The target is the antitoxin Xre/MbcA/ParS-like toxin-binding domain-containing protein from Shewanella: MVIFMTTKDLSACDLLRKACDIYKGDRSLAESLFNSDVPALGNKKPNDLLGSPEGRQQVNELLNKMECGEFS

The starting antibody Fv, numbered sequentially along each chain, is: VH: QVQLVQSGAEVKKPGASVKVSCKASGYNFLLKTLNWVRQAPGQGLEWMGEIHPIINITYYDEKFQGRVTMTRDTSISTAYMELSRLRSDDTAVYYCARSVPSSGGSLDYWGQGTTVTVSS VL: DIQMTQSPSFLSASVGDRVTITCRASQSIDSYLAWYQQKPEKAPKRLIYKASTLDSGVPSRFSGSGSGTEFTLTISSLQPEDFATYYCQQSYGREWTFGQGTKLEIK

The two are predicted to dock like this:
Amino acid sequence: MVIFMTTKDLSACDLLRKACDIYKGDRSLAESLFNSDVPALGNKKPNDLLGSPEGRQQVNELLNKMECGEFS
Amino acid sequence: QVQLVQSGAEVKKPGASVKVSCKASGYNFLLKTLNWVRQAPGQGLEWMGEIHPIINITYYDEKFQGRVTMTRDTSISTAYMELSRLRSDDTAVYYCARSVPSSGGSLDYWGQGTTVTVSS
Amino acid sequence: DIQMTQSPSFLSASVGDRVTITCRASQSIDSYLAWYQQKPEKAPKRLIYKASTLDSGVPSRFSGSGSGTEFTLTISSLQPEDFATYYCQQSYGREWTFGQGTKLEIK
């Protein structure tokens, strides 16, 4: 059934920690992000996506985009 | 290309307020932090504060607390800085500038600046 | 509030010279330090971020070094277009601060 495994699947805790790092350790900002409707996530909250591997991957991709400069 | 385009020059009297706009293009406005920096004539650069558009949260330098308000309108990718109770020593060029975490909080793109003159 | 002190405040040099500008922080800022160049009536332009990372499109004659409390910007062979004011900026603290600037004039 599963043809291959993903090489990276961050937990909800890992994703929150990653967001904290983006905000220089400010956990309250990271939590506010996770409880905000985000257009890049189809106006869903990151918190509402943490229950599935697919949702966690979407959140991780958002955080990667927030962290990077502009290579498009 | 990333661009930050600011509103035009303003002349104000002491006690008034000014609101400067900064329209962003060429990147996802919600995903990067915007900062406001000012520079008085012949002087250095002074950071005023930041806004995180995705969560609409602001941090202000202590010296501007109570006088500055930073806002944004995500539908038009525009940030605003309003400074109230203007004094003559608020005469400066006001810049918006973008920051990203991967650059450690440095300011990678800057608006062209908006001159605000406060005189009686 | 983290104070940033640049030295010298004014510098006069000839084309081809090696120029060094120093920035000192009142407390450790790790490597959260950037350098900017500003020409008259223009917005600042980032040269270096994270103390030593050269920004895209910046000539290789510019380099940055340091960590903790002492940082340097070096121009290895000064060119006529390098006439400008240079600023350091820390982003370690919650409130960010700039050095007072170094005005570089070409002899």

Every structure and binding verdict here is a prediction from a computed model, not a measurement.

Does heavy G105Y favour or disfavour binding to the target? It strongly favours predicted binding. Glycine at this CDR-H3 position makes no lasting contact, whereas tyrosine hydrogen-bonds to the backbone of target Asp21 and Ile22 and lies against target Lys24. That new foothold apparently outweighs losing the contact of heavy Ile54 with target Val38 and the salt bridge from light Arg94 to target Asp26. This variant becomes the parent, the best design so far, on which we build.

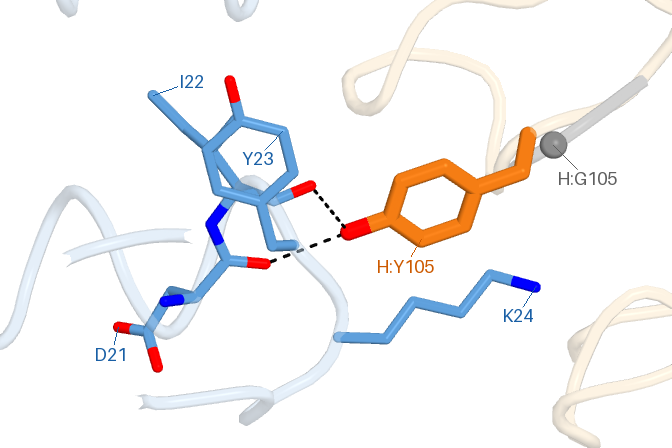
Heavy G105Y beside target Asp21, Ile22, Tyr23 and Lys24, with the old residue gray, the new one orange and the target blue. Dashes in these pictures mark polar contacts in a single prediction; a bond that most other predictions lack is treated as absent in the text.

What happens to binding with heavy L31Y, heavy Y105F and light S91D together? It is predicted to stay put. Heavy Tyr31 keeps leucine's contacts with target Lys65 and Met66 and adds Leu62. Heavy Phe105, lacking the hydroxyl, loses the hydrogen bonds but rests against target Ile22 and Lys24, while light residue 91 gives up its backbone hydrogen bond to that lysine. Gains and losses may cancel, and we keep the parent.

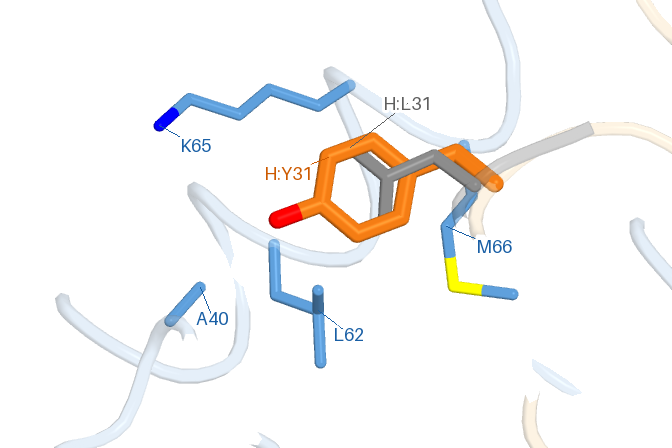
Heavy L31Y with target Ala40, Leu62, Lys65 and Met66.

Do heavy P101T and Y105E cost us anything? Yes, a great deal of predicted binding is lost. In the parent, heavy Pro101 meets target Ile22 and Glu67, and heavy Tyr105 holds the stretch from target Asp21 to Lys24. The variant cannot be placed reliably, so we can only infer that trading these rings for polar side chains removes useful packing. The parent stays.

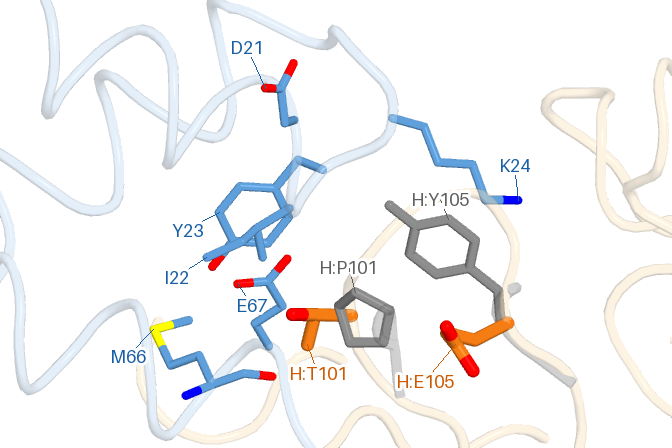
Heavy P101T and Y105E, laid onto the parent's pose, near target Asp21 to Lys24, Met66 and Glu67.

Does combining heavy H52M, V100A and Y105D raise binding? It doesn't; predicted binding drops sharply. The parent's heavy His52 leans on target Tyr23, and heavy Val100 only grazes target Glu67 to Gly69. No trustworthy arrangement emerges for the variant. An acid again replaces heavy Tyr105, which is suspicious, but neither trial isolates that change. We discard all three replacements.

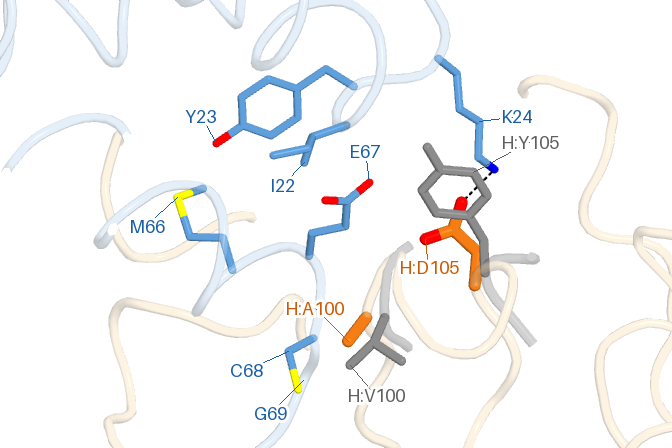
Heavy Y105D and V100A with target Ile22 to Lys24 and Met66 to Gly69.

Is light S91D, on its own, favourable or unfavourable? It is predicted to be very unfavourable. Light Ser91 hydrogen-bonds through its backbone to target Lys24, and with aspartate the placement of the complex becomes uncertain. An acid near a lysine sounds attractive, and this same replacement is tolerated alongside heavy L31Y and Y105F. The contacts don't explain the difference, and the parent stands.

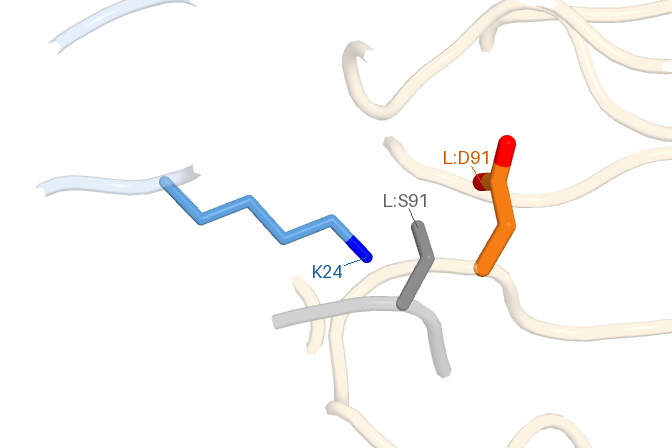
Light S91D beside target Lys24.

What happens to binding in the heavy N28D variant? It is predicted to go up. Neither asparagine nor aspartate at this CDR-H1 position holds on to the target. Elsewhere, heavy Leu31 gains target Leu62, and light Arg94 recovers its salt bridge with target Asp26. The effect may therefore be indirect, through loop shape or overall charge. We carry N28D forward.

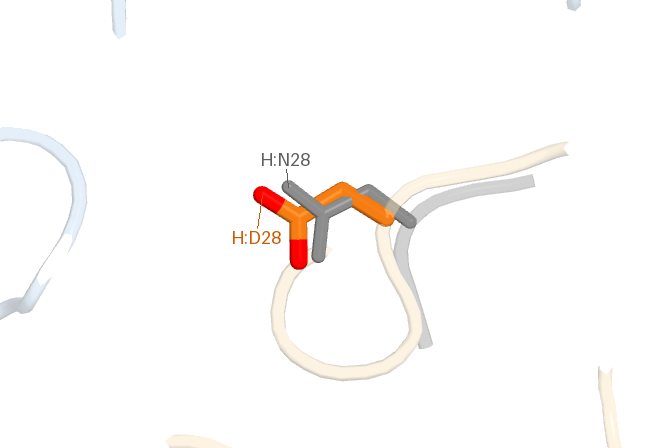
Heavy N28D, with no target residue near enough to draw.

Do heavy I54L, T58S and S103Q cost us any binding? No, the modelled binding improves. In CDR-H2, heavy Leu54 keeps target Leu33 and exchanges Met66 for Val38, one hydrophobic partner for another. Heavy residue 58 has no stable contact before or after, and heavy Gln103 just brushes target Gly69, where serine had no firm partner. We cannot credit any one replacement, and all three enter the parent.

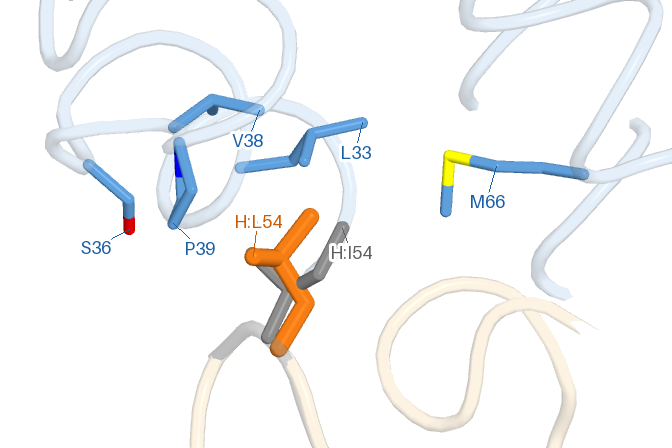
Heavy I54L among target Leu33, Ser36, Val38, Pro39 and Met66.

Does the reversal, heavy L54I, raise binding? It doesn't; predicted binding is flat. Isoleucine meets target Leu33 and Val38 just as leucine does, although heavy Leu31 loses target Leu62. Either isomer seems to suit this hydrophobic patch, which suggests that the previous gain owes more to heavy T58S, S103Q or both. The parent keeps leucine.

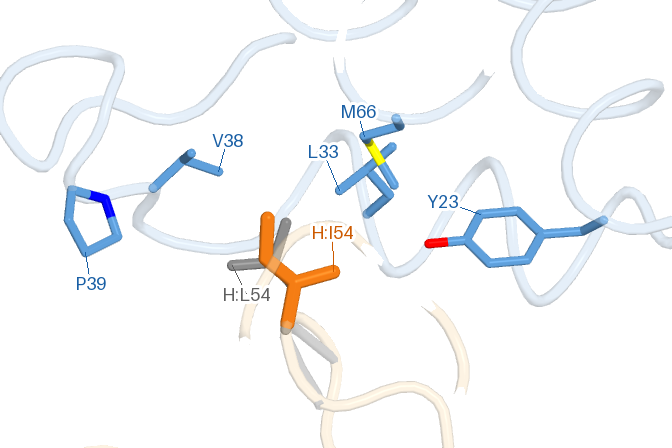
Heavy L54I among target Tyr23, Leu33, Val38, Pro39 and Met66.

Do heavy Y27R, L31F and V100L favour or disfavour binding? They strongly disfavour it in the prediction. Heavy residue 27 shifts its glancing contact from target Glu70 to Ser72, heavy Phe31 adds target Ala40 to leucine's partners, and heavy Leu100 meets target Cys68 as valine does. Meanwhile, the salt bridge between heavy Arg98 and target Glu70 disappears. That loss may outweigh the added packing, though we cannot say which replacement causes it. None is kept.

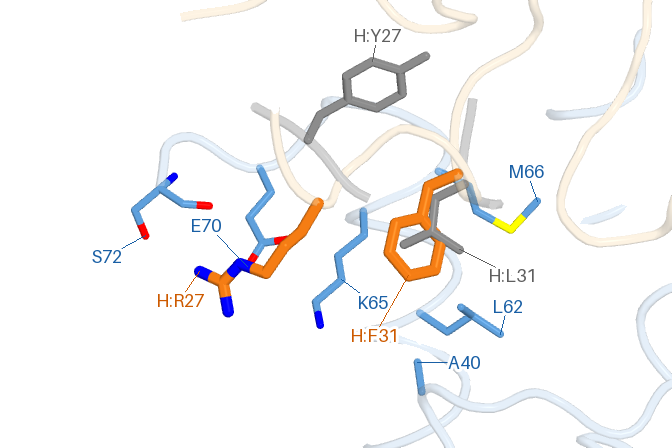
Heavy L31F and Y27R with target Ala40, Leu62, Lys65, Met66, Glu70 and Ser72.

What happens to binding with heavy I55H? It is expected to go down. Histidine retains isoleucine's contacts with target Tyr23, Leu29, Ser32 and Leu33 and adds hydrogen bonds to that tyrosine and serine. Heavy His52 also gains target Leu29. Perhaps burying a polar ring against this largely hydrophobic helical surface costs more than the new bonds repay. Isoleucine stays.

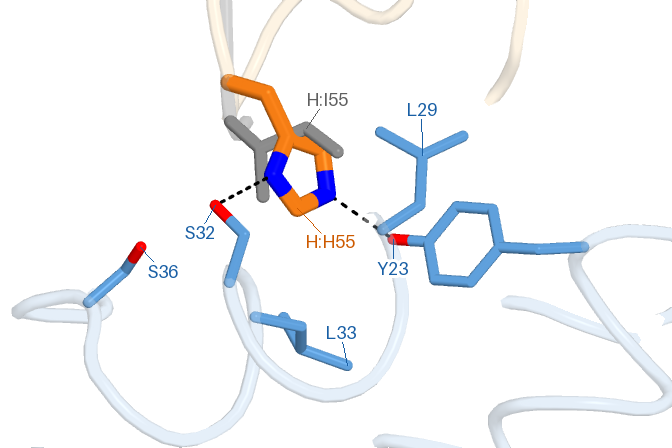
Heavy I55H with target Tyr23, Leu29, Ser32, Leu33 and Ser36.

Is there a cost to making heavy L107F and light W96D? No, we gain predicted binding. In CDR-L3, tryptophan only skims target Lys24, whereas aspartate forms a salt bridge with it. Heavy residue 107 makes no persistent contact in either form. Charge pairing is the tempting explanation, but the phenylalanine could also help by supporting CDR-H3. Both replacements join the parent.

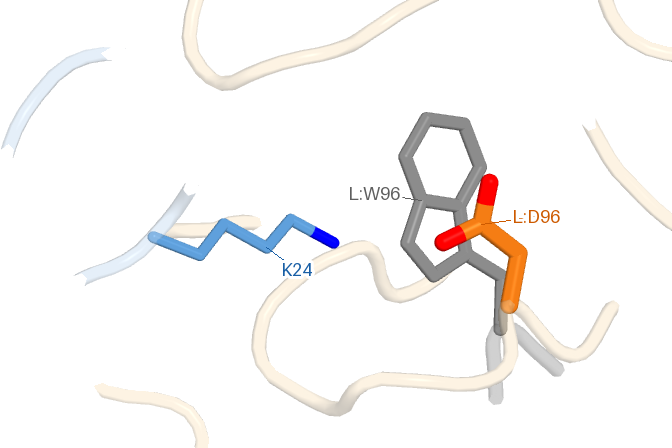
Light W96D beside target Lys24.

Do heavy K32L and light D96S raise binding? They don't; the computed binding is about level. Heavy Lys32 hydrogen-bonds to the backbone of target Lys65 and Cys68, while leucine instead sits against target Gly69. Light Ser96 loses the salt bridge to target Lys24. Either the new packing compensates, or these polar links matter less than they appear to. The parent is unchanged.

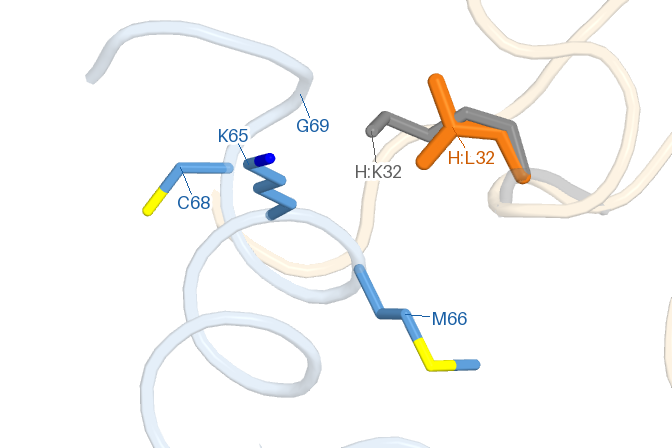
Heavy K32L with target Lys65, Met66, Cys68 and Gly69.

Does light G93E favour or disfavour binding? It is predicted to do neither. Glycine's backbone hydrogen bond to target Lys24 gives way to a faint contact, and the glutamate forms no salt bridge. Simply adding an acid to this loop does not seem enough, so we keep glycine.

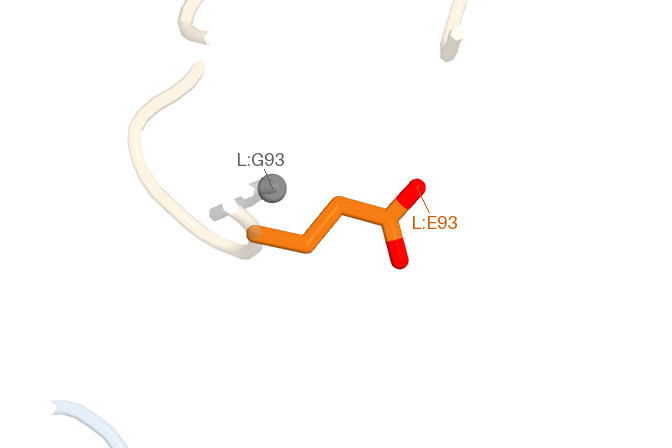
Light G93E, with no target residue within drawing range.

What becomes of binding with heavy L30W, heavy R98N and light R94H? It is predicted to fall. Heavy residue 30 moves from target Pro39 to Ala40 and Leu62. Heavy Asn98 loses the salt bridge to target Glu70, and light His94 rests on target Lys24 instead of pairing with Asp26. Heavy Lys32 also trades its hydrogen bonds for contact with target Gly69. The missing charge pairs are plausible culprits, though not isolated here, and we retain the parent.

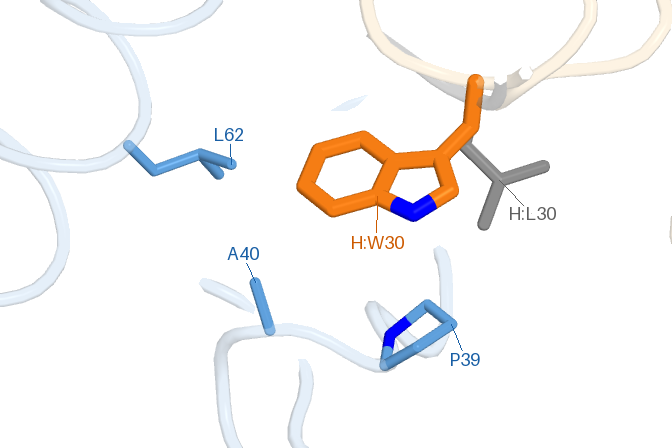
Heavy L30W with target Pro39, Ala40 and Leu62.

Do heavy D28N, L54I and V100G cost us anything? Yes, the predicted loss is large. Heavy Asn28 picks up only a slight touch of target Phe71, and heavy Ile54, harmless on its own earlier, keeps leucine's partners. Heavy Gly100 loses valine's contact with target Cys68, and hydrogen bonds from heavy Lys32 and Ser102 to the backbone of target Lys65 and Glu67, respectively, vanish. Glycine may loosen CDR-H3, but we have also undone the helpful N28D. The parent stays.

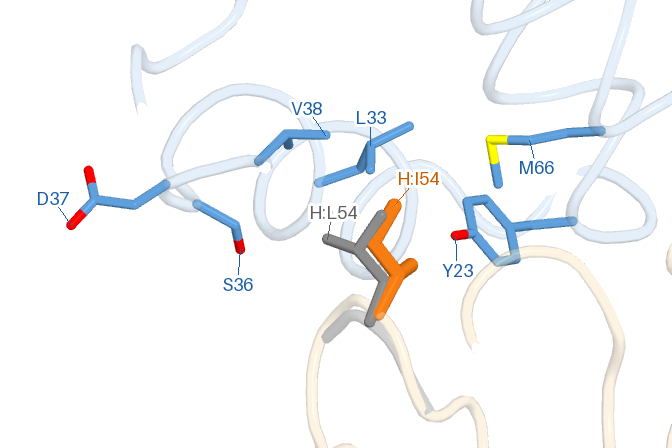
Heavy L54I with target Tyr23, Leu33, Ser36 to Val38 and Met66.

Does light S56D raise binding? It doesn't; predicted binding holds about steady. This CDR-L2 serine hardly reaches target Ser72, and aspartate finds no stable partner, so there is probably little here to lose. We leave the serine in place.

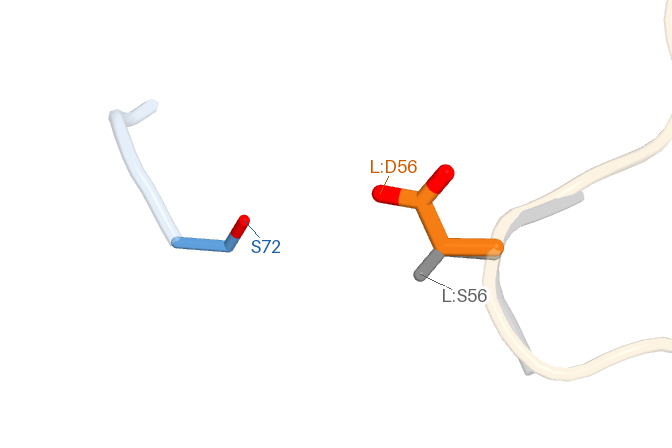
Light S56D beside target Ser72.

The best design overall carries heavy N28D, I54L, T58S, S103Q, G105Y and L107F with light W96D, and is predicted to bind far better than the start: VH: QVQLVQSGAEVKKPGASVKVSCKASGYDFLLKTLNWVRQAPGQGLEWMGEIHPLINISYYDEKFQGRVTMTRDTSISTAYMELSRLRSDDTAVYYCARSVPSQGYSFDYWGQGTTVTVSS VL: DIQMTQSPSFLSASVGDRVTITCRASQSIDSYLAWYQQKPEKAPKRLIYKASTLDSGVPSRFSGSGSGTEFTLTISSLQPEDFATYYCQQSYGREDTFGQGTKLEIK

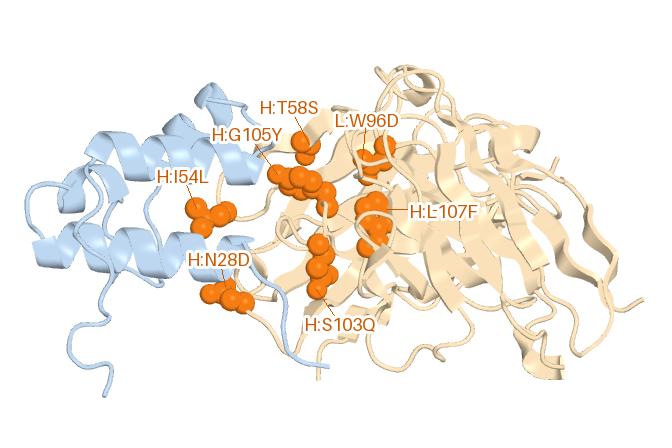
The final complex, with the target pale blue, the binder pale orange and the side chains that differ from the start as orange spheres.

So what does this target want from a binder? The predictions favour an aromatic ring at heavy 105 against target Lys24, with tyrosine also bonding to the backbone of target Asp21 and Ile22. They favour aliphatic side chains on the hydrophobic surface around target Leu29, Leu33 and Val38: leucine or isoleucine at heavy 54, and isoleucine over histidine at heavy 55. Heavy Leu31 covers target Leu62, Lys65 and Met66, while heavy Val100, Pro101 and Ser102 hold target Glu67 and Cys68.

The favoured design also pairs heavy Arg98 with target Glu70, light Arg94 with target Asp26, and light Asp96 with target Lys24, although that last pair appears dispensable alongside heavy K32L. Aspartate at heavy 28 helps predicted binding without a steady contact of its own.

The predictions argue against light S91D alone and, less certainly because these come only in combinations, against an acid at heavy 105, glycine at heavy 100 or removing the paired arginines. Extra contacts are no guarantee of better modelled binding, especially when they put a polar group on a hydrophobic patch or come at the price of an arginine's salt bridge.